# Side-chain changes in a minibinder against a chorismate-binding protein

The target is a chorismate-binding protein from Gammaproteobacteria, and its sequence here may represent a single domain.

Target sequence: SLPRRRRDKALRTEALAGTVANHPDDKQAQQLGEWLMADDKNQRENMLVVEDICQRLQADTRTLDVLPPQVLRLRKVQHLRRCIWTSLNKAD

Starting minibinder, 89 residues: MRIFVRIIVEVKDDNGEEQRTVIDALFDRENNTAVVVISPGDPDVDYDDLEDLPEPNPNGGTVKPAPVTFKDFIKLLFELILSFLKKDD

The two are predicted to dock like this:
């Protein structure tokens, strides 16, 4: 069978910056989320956070992938969410 | 403005089982303060817990930490994560 595997370490980072209110009515919440997704100021704020995280991570990661933005709806608010996927087992 | 960062650290053991640690961080840009909470679990189930993170309370009778810029906050957060992962020197 396979030789002994090294332990794989992964880091998934989610940046939640860029925020609007939630709303108890789903249609109004969706409209607010769509506005948030289209708003250039909120997108730039989120991307600046992501860039700072990526700069910090890059020295210690083997791979780094930034996923497209999504809206995450919580009880009180909605956030722009970008996920950053990294593999930490950097080969020598 | 408040910035939330959720970091999910995954380590697969020799049996193929995934061990997860969730680190939730809130940075308050207006006050240059931060809160960090570390928990085990499934991060997909606990998103609503981000809204329940304690806020820094300057009037709570505890000396407020010195202001931390966002870049300093990110640096400290990832130093903690790397230490947690037992980065071998």
């Amino acid at each position: 069978s396979l030789p002994r595997r090294r332990r794989d370490k992964a880091l998934r980072t989610e940046a939640l910056a860029g925020t609007v209110a939630n709303h108890p009515d789903d249609k109004q919440a969706q409209q607010l989320g769509e506005w948030l997704m289209a708003d250039d100021k909120n997108q730039r704020e989120n991307m600046l956070v992501v860039e700072d995280i990526c700069q910090r991570l890059q020295a210690d990661t083997r791979t780094l992938d930034v996923l497209p933005p999504q809206v995450l709806r919580l009880r009180k608010v909605q956030h722009l969410r970008r996920c950053i996927w990294t593999s930490l087992n950097k080969a020598d | 403005m408040r910035i939330f960062v959720r970091i999910i650290v995954e380590v697969k053991d020799d049996n193929g089982e995934e061990q997860r640690t969730v680190i939730d961080a809130l940075f308050d840009r207006e006050n240059n303060t931060a809160v960090v909470v570390i928990s085990p679990g499934d991060p997909d189930v606990d998103y609503d817990d981000l809204e329940d993170l304690p806020e820094p309370n300057p009037n709570g009778g505890t000396v407020k930490p010195a202001p931390v810029t966002f870049k300093d906050f990110i640096k400290l957060l990832f130093e903690l994560i790397l230490s947690f992962l037992k980065k071998d020197d």

The site comprises a target strand running from D8 to A17, a helical face from E45 to D60, and a loop around R75. The starting binder pairs its first strand with the target strand, lays a helix against the helical face, and touches the loop with one of its own.

All structures and binding changes described here are computed, and none is measured. Each design is compared with the reference, the best design up to that point.

## E to D at position 51

Binder E51 packs against the target's L74, R75 and K76 and hydrogen-bonds to the backbone of the last two. Shortening it to D leaves the modelled interaction about the same. D51 makes no stable contact, which suggests that the original contacts contribute little in this setting. The starting design remains the reference.

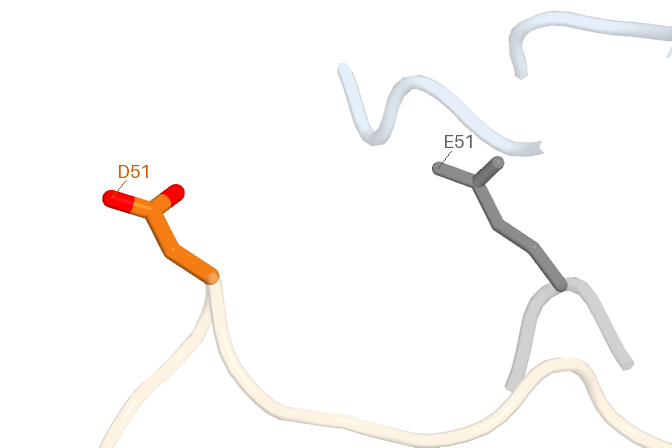
E to D at position 51, with the old binder overlaid on the new pose and no target residue near enough to draw; close-ups show old side chains gray, new ones orange and target residues blue. The close-ups each come from a single predicted structure, whose polar contacts are dashed; the text goes by what most predictions agree on, which may be fewer bonds.

## E to Q at position 51 and F to Y at position 70

Binder E51 lies against the target loop, while helix residue F70 contacts the target's V49 and D52. Together, the changes make no appreciable difference to predicted binding. Q51 only grazes target V77 and H79. Y70 keeps its packing and adds a hydrogen bond to target D52. The effects may be small or may cancel, and neither change is kept.

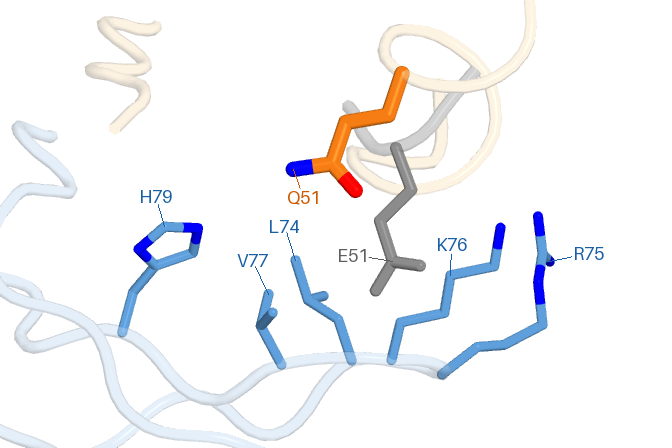
E to Q at position 51, with target L74, R75, K76, V77 and H79.

## I to E at position 74

I74, on the binder helix, packs against target I53 and R56. Glutamate here is expected to hurt and is not retained. E74 forms a salt bridge with R56 but sits near the like charge of target D52. That repulsion and the lost hydrophobic contact probably outweigh the bridge.

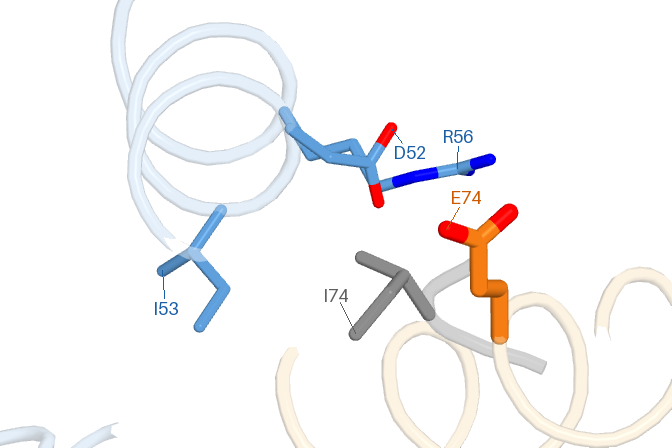
I to E at position 74, with target D52, I53 and R56.

## F to L at position 70

The ring of binder F70 rests on target V49 and D52. With leucine, predicted binding is essentially unchanged, and the reference stands. L70 keeps only the V49 contact, so hydrophobic cover of that valine may be enough, with no need for a ring.

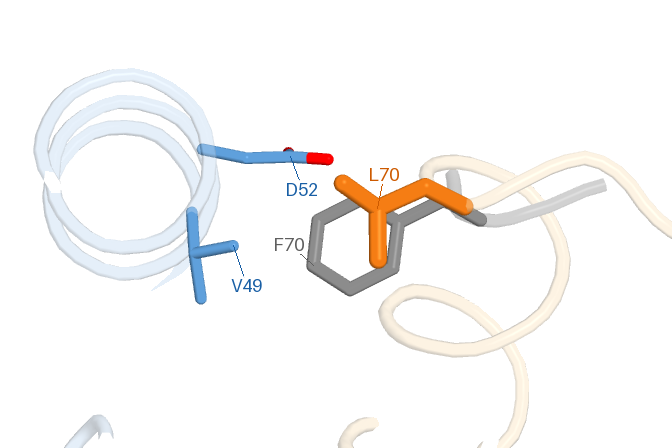
F to L at position 70, with target V49 and D52.

## D to F at position 88

D88, near the end of the binder helix, has no persistent target contact. The change brings a predicted gain, and this design becomes the reference. F88 also lacks a stable contact. Elsewhere, binder Y47 reaches target L74 and binder D48 bonds to target R75, while binder L85 loses a backbone hydrogen bond to target K9. Any benefit appears indirect, and the contacts do not establish its cause.

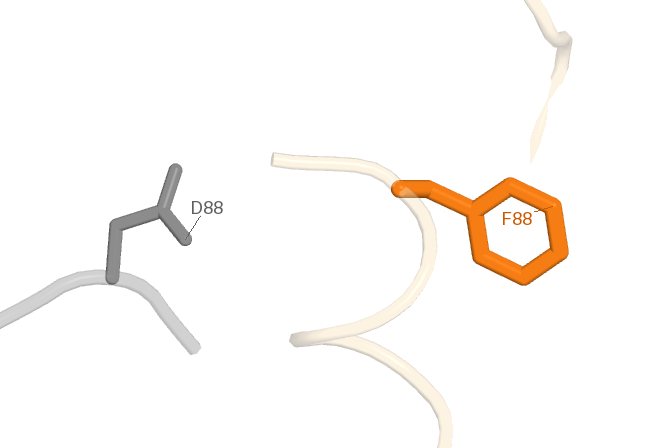
D to F at position 88, with the old binder overlaid on the new pose and no target residue in range.

## I to S at position 3

I3, in the binder's first strand, packs against target A17 and V49. The modelled interaction gets weaker with serine, so isoleucine stays. S3 merely brushes target L16, A17 and V49, and the backbone bond between binder K12 and target D8 disappears. A small polar side chain probably leaves this hydrophobic spot underfilled.

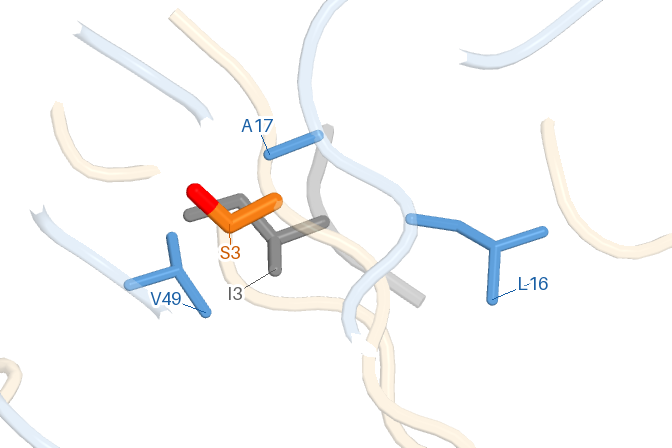
I to S at position 3, with target L16, A17 and V49.

## I to D at position 7 and D to E at position 48

Binder I7 contacts L11 and T13 on the target strand. Binder D48 touches target L74 and forms a salt bridge and a hydrogen bond with R75. The pair is expected to help, and both changes enter the reference. D7 still packs on L11 and now hydrogen-bonds to T13, whereas E48 has no lasting contact. Binder V11 and D14 also reach target R7 and R5, respectively. Added contacts along the strand could explain the gain, but neither change can be credited alone.

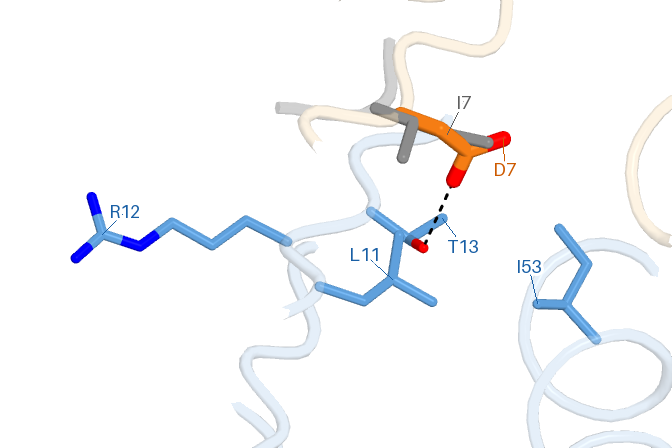
I to D at position 7, with target L11, R12, T13 and I53.

## E to D at position 51 alongside D7, E48 and F88

In the current reference, binder E51 forms salt bridges with target R75 and K76 and pairs its backbone with K76. This time aspartate gives a predicted loss and is dropped. D51 again has no stable contact. The starting design lacked these salt bridges, which may explain why shortening the side chain is costly only now.

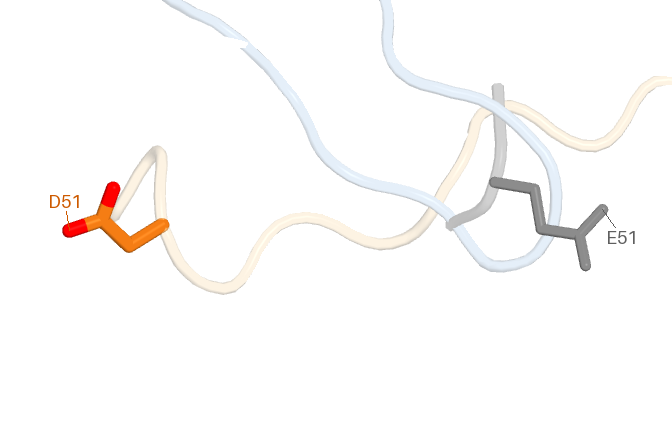
E to D at position 51, with the old binder overlaid on the new pose and no target residue close enough to show.

## E to K at position 10 and L to F at position 85

Binder E10 pairs through its backbone with target A10, and binder L85 packs against target K9 and L88. The modelled interaction becomes much weaker, and both changes are discarded. K10 and F85 preserve those contacts, leaving the loss unexplained. A positive charge near the target's basic N-terminus or added bulk at position 85 could be responsible.

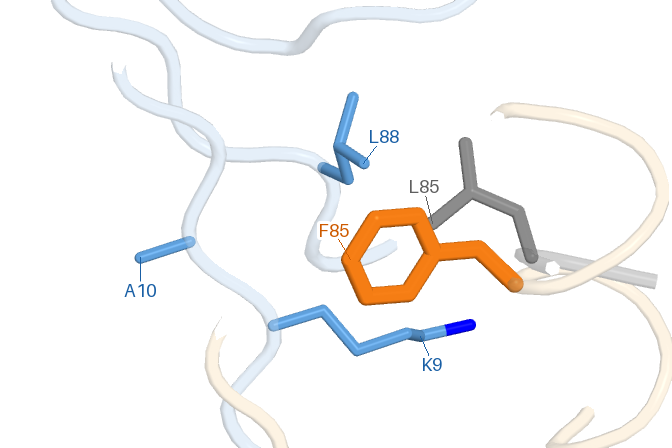
L to F at position 85, with target K9, A10 and L88.

## F to M at position 78

F78, on the binder helix, contacts target R56 and L57. Methionine strengthens the modelled interaction and is carried into the new reference. M78 keeps both contacts and also reaches target I53, as does binder V5. A flexible hydrophobic side chain may fit this helical face better than a rigid ring.

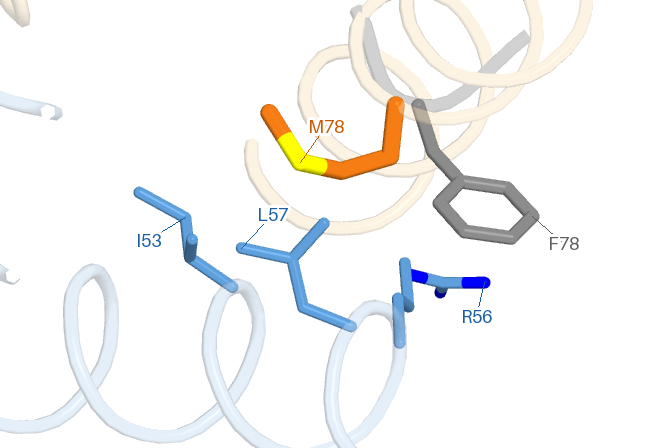
F to M at position 78, with target I53, R56 and L57.

## F to Y at position 4

Binder F4 packs against target L16 and pairs with its backbone. Adding a hydroxyl is expected to hurt, so F4 stays. Y4 retains these contacts and touches target H79, but binder Y47 loses its hold on target E14, L16 and L72. The larger side chain may disturb the neighbouring binder loop.

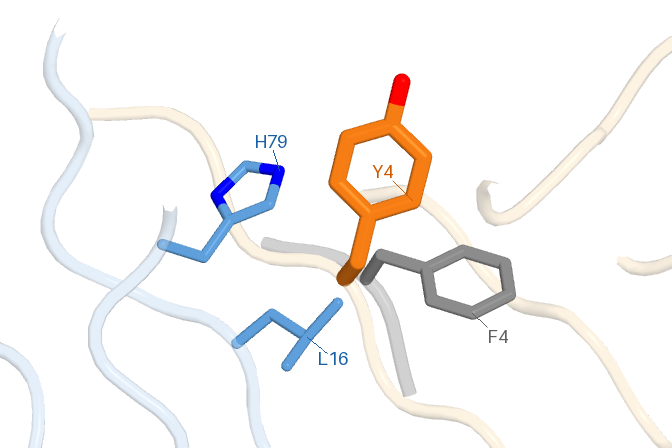
F to Y at position 4, with target L16 and H79.

## I to V at position 38

I38 lies in the binder's third strand and makes no consistent target contact. The result is a predicted loss, and the reference is unchanged. V38 does not engage the target either, yet binder Y47 again loses its contacts. Removing a methyl group may alter the internal packing that positions the loop.

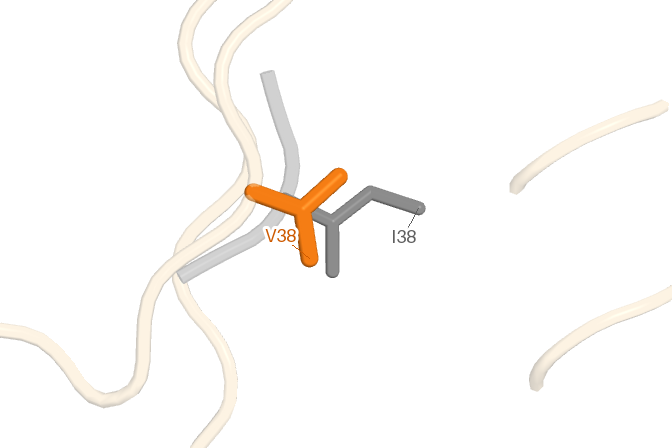
I to V at position 38, with no target residue near enough to draw.

## R to K at position 2

Binder R2 only skims target L16, A17 and E45. Lysine weakens the modelled interaction and is not adopted. K2 keeps the positive charge and grazes L16 alone. Such marginal contacts offer no clear explanation.

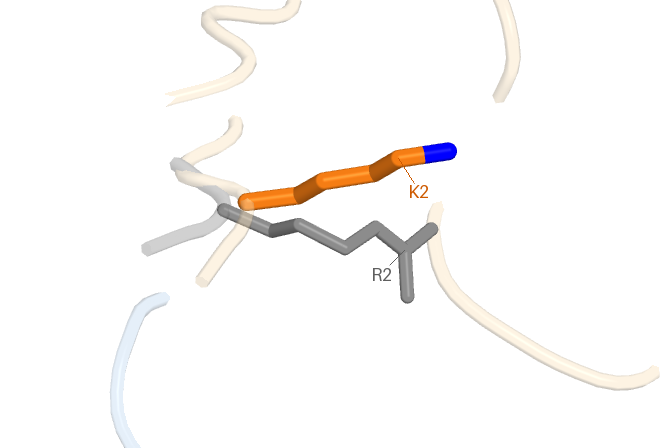
R to K at position 2, with no target residue in range.

## L to F at position 85

In this reference, binder L85 contacts only target L88. Phenylalanine alone produces a large predicted loss, and leucine is retained. F85 touches more of the target, adding K9, A10 and L11, while binder V11 loses its contact with K9. The ring may crowd the paired strands. This change could also account for the earlier loss when it was combined with K10.

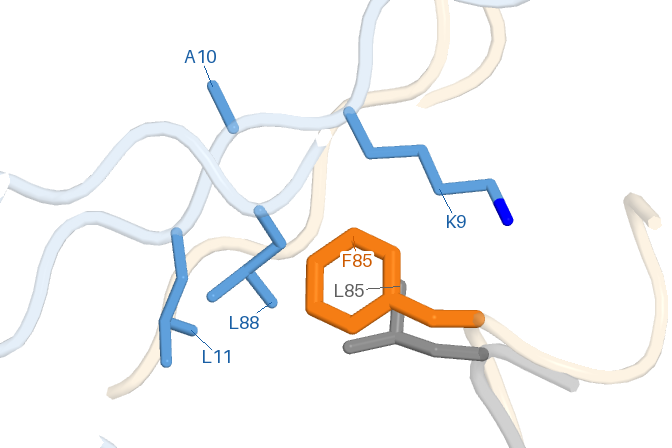
L to F at position 85, with target K9, A10, L11 and L88.

## L to A at position 53

L53, in the binder loop, packs against target L16 and H79. Trimming it to alanine is expected to hurt, so the reference stands. A53 only brushes target L74, and the contacts of binder Y47 are lost too. The leucine probably helps anchor the loop on the target's strands.

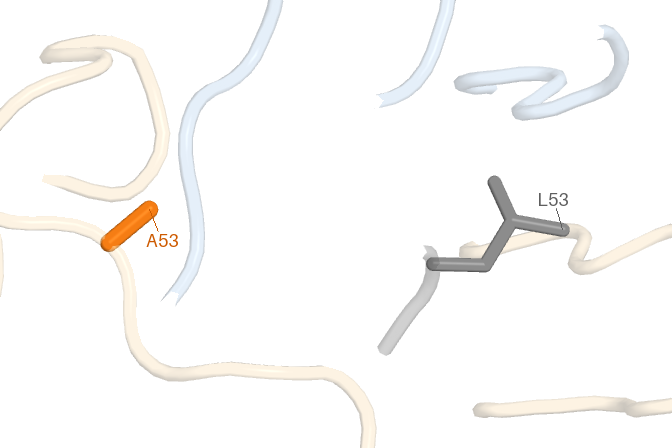
L to A at position 53, with the old binder overlaid on the new pose and no target residue drawn.

## D to E at position 14 and I to V at position 81

Binder loop residue D14 touches target R5, and helix residue I81 rests on target L11. The modelled interaction gets weaker, and neither change is kept. Binder E14 has no stable contact, while V81 still reaches L11. Binder residues 49 to 51 also lose their backbone bonds to target R75 and K76. That may underlie the loss, though the share of each change is unknown.

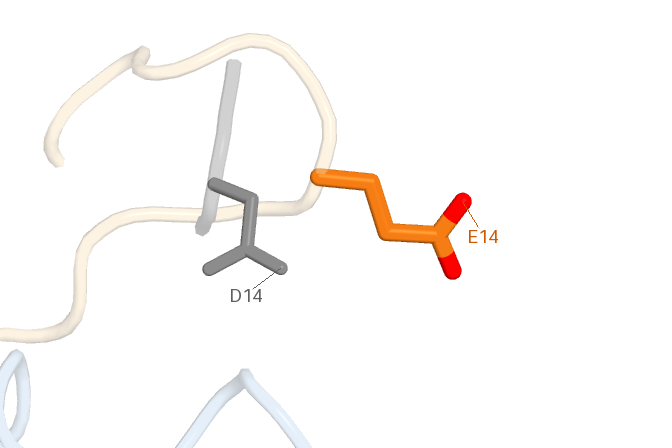
D to E at position 14, with the old binder overlaid on the new pose and no target residue nearby.

## D to Q at position 7

Binder D7 packs against target L11 and T13 and hydrogen-bonds to T13. A large predicted loss follows, and aspartate stays. Q7 keeps the hydrogen bond but leaves L11, and the binder loop loses its backbone bonds to target R75 and K76. The T13 bond alone therefore seems insufficient. Both isoleucine and aspartate touch L11, so a compact side chain may matter.

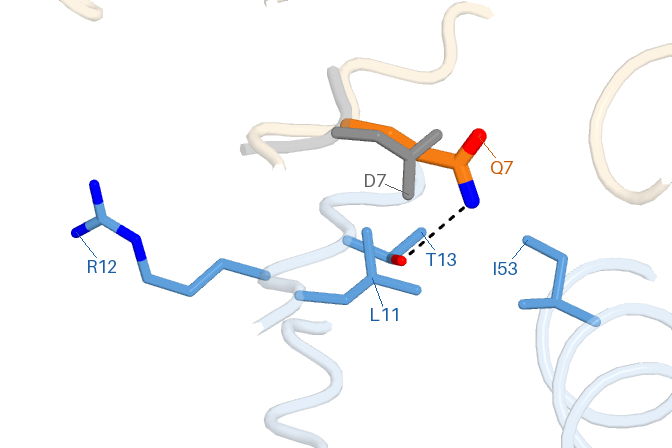
D to Q at position 7, with target L11, R12, T13 and I53.

## The final design and what the target favors

The best design carries D to F at position 88, I to D at position 7, D to E at position 48, and F to M at position 78. It shows a large predicted gain over the start, and its interface is modelled with confidence.

Final sequence: MRIFVRDIVEVKDDNGEEQRTVIDALFDRENNTAVVVISPGDPDVDYEDLEDLPEPNPNGGTVKPAPVTFKDFIKLLMELILSFLKKFD

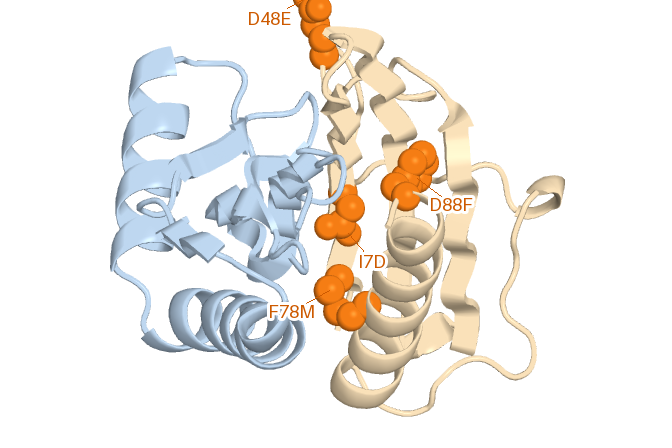
The final complex, with the target pale blue, the binder pale orange and side chains that differ from the start as orange spheres.

The predictions favor a binder strand that pairs through positions 4, 6, 8, 10 and 12 with the target backbone from L16 to D8. Along it, they prefer hydrophobic I3 against target V49, phenylalanine over tyrosine at position 4, and compact D7 beside target L11 and T13.

On the binder helix, they favor hydrophobic side chains of moderate size: I74 and flexible M78 around target I53, and L85 against target L88. Position 70 tolerates leucine as well as phenylalanine. In the binder loop, they favor E51, long enough to reach target R75 and K76, and L53 covering target L16 and H79, with Y47 seated nearby. Binder R2, I38 and F88 are also preferred despite little direct contact.

The changes most clearly expected to hurt are a ring at position 85 and glutamine at position 7. The predictions also disfavor an acid at position 74, beside target D52, and small side chains at positions 3 and 53.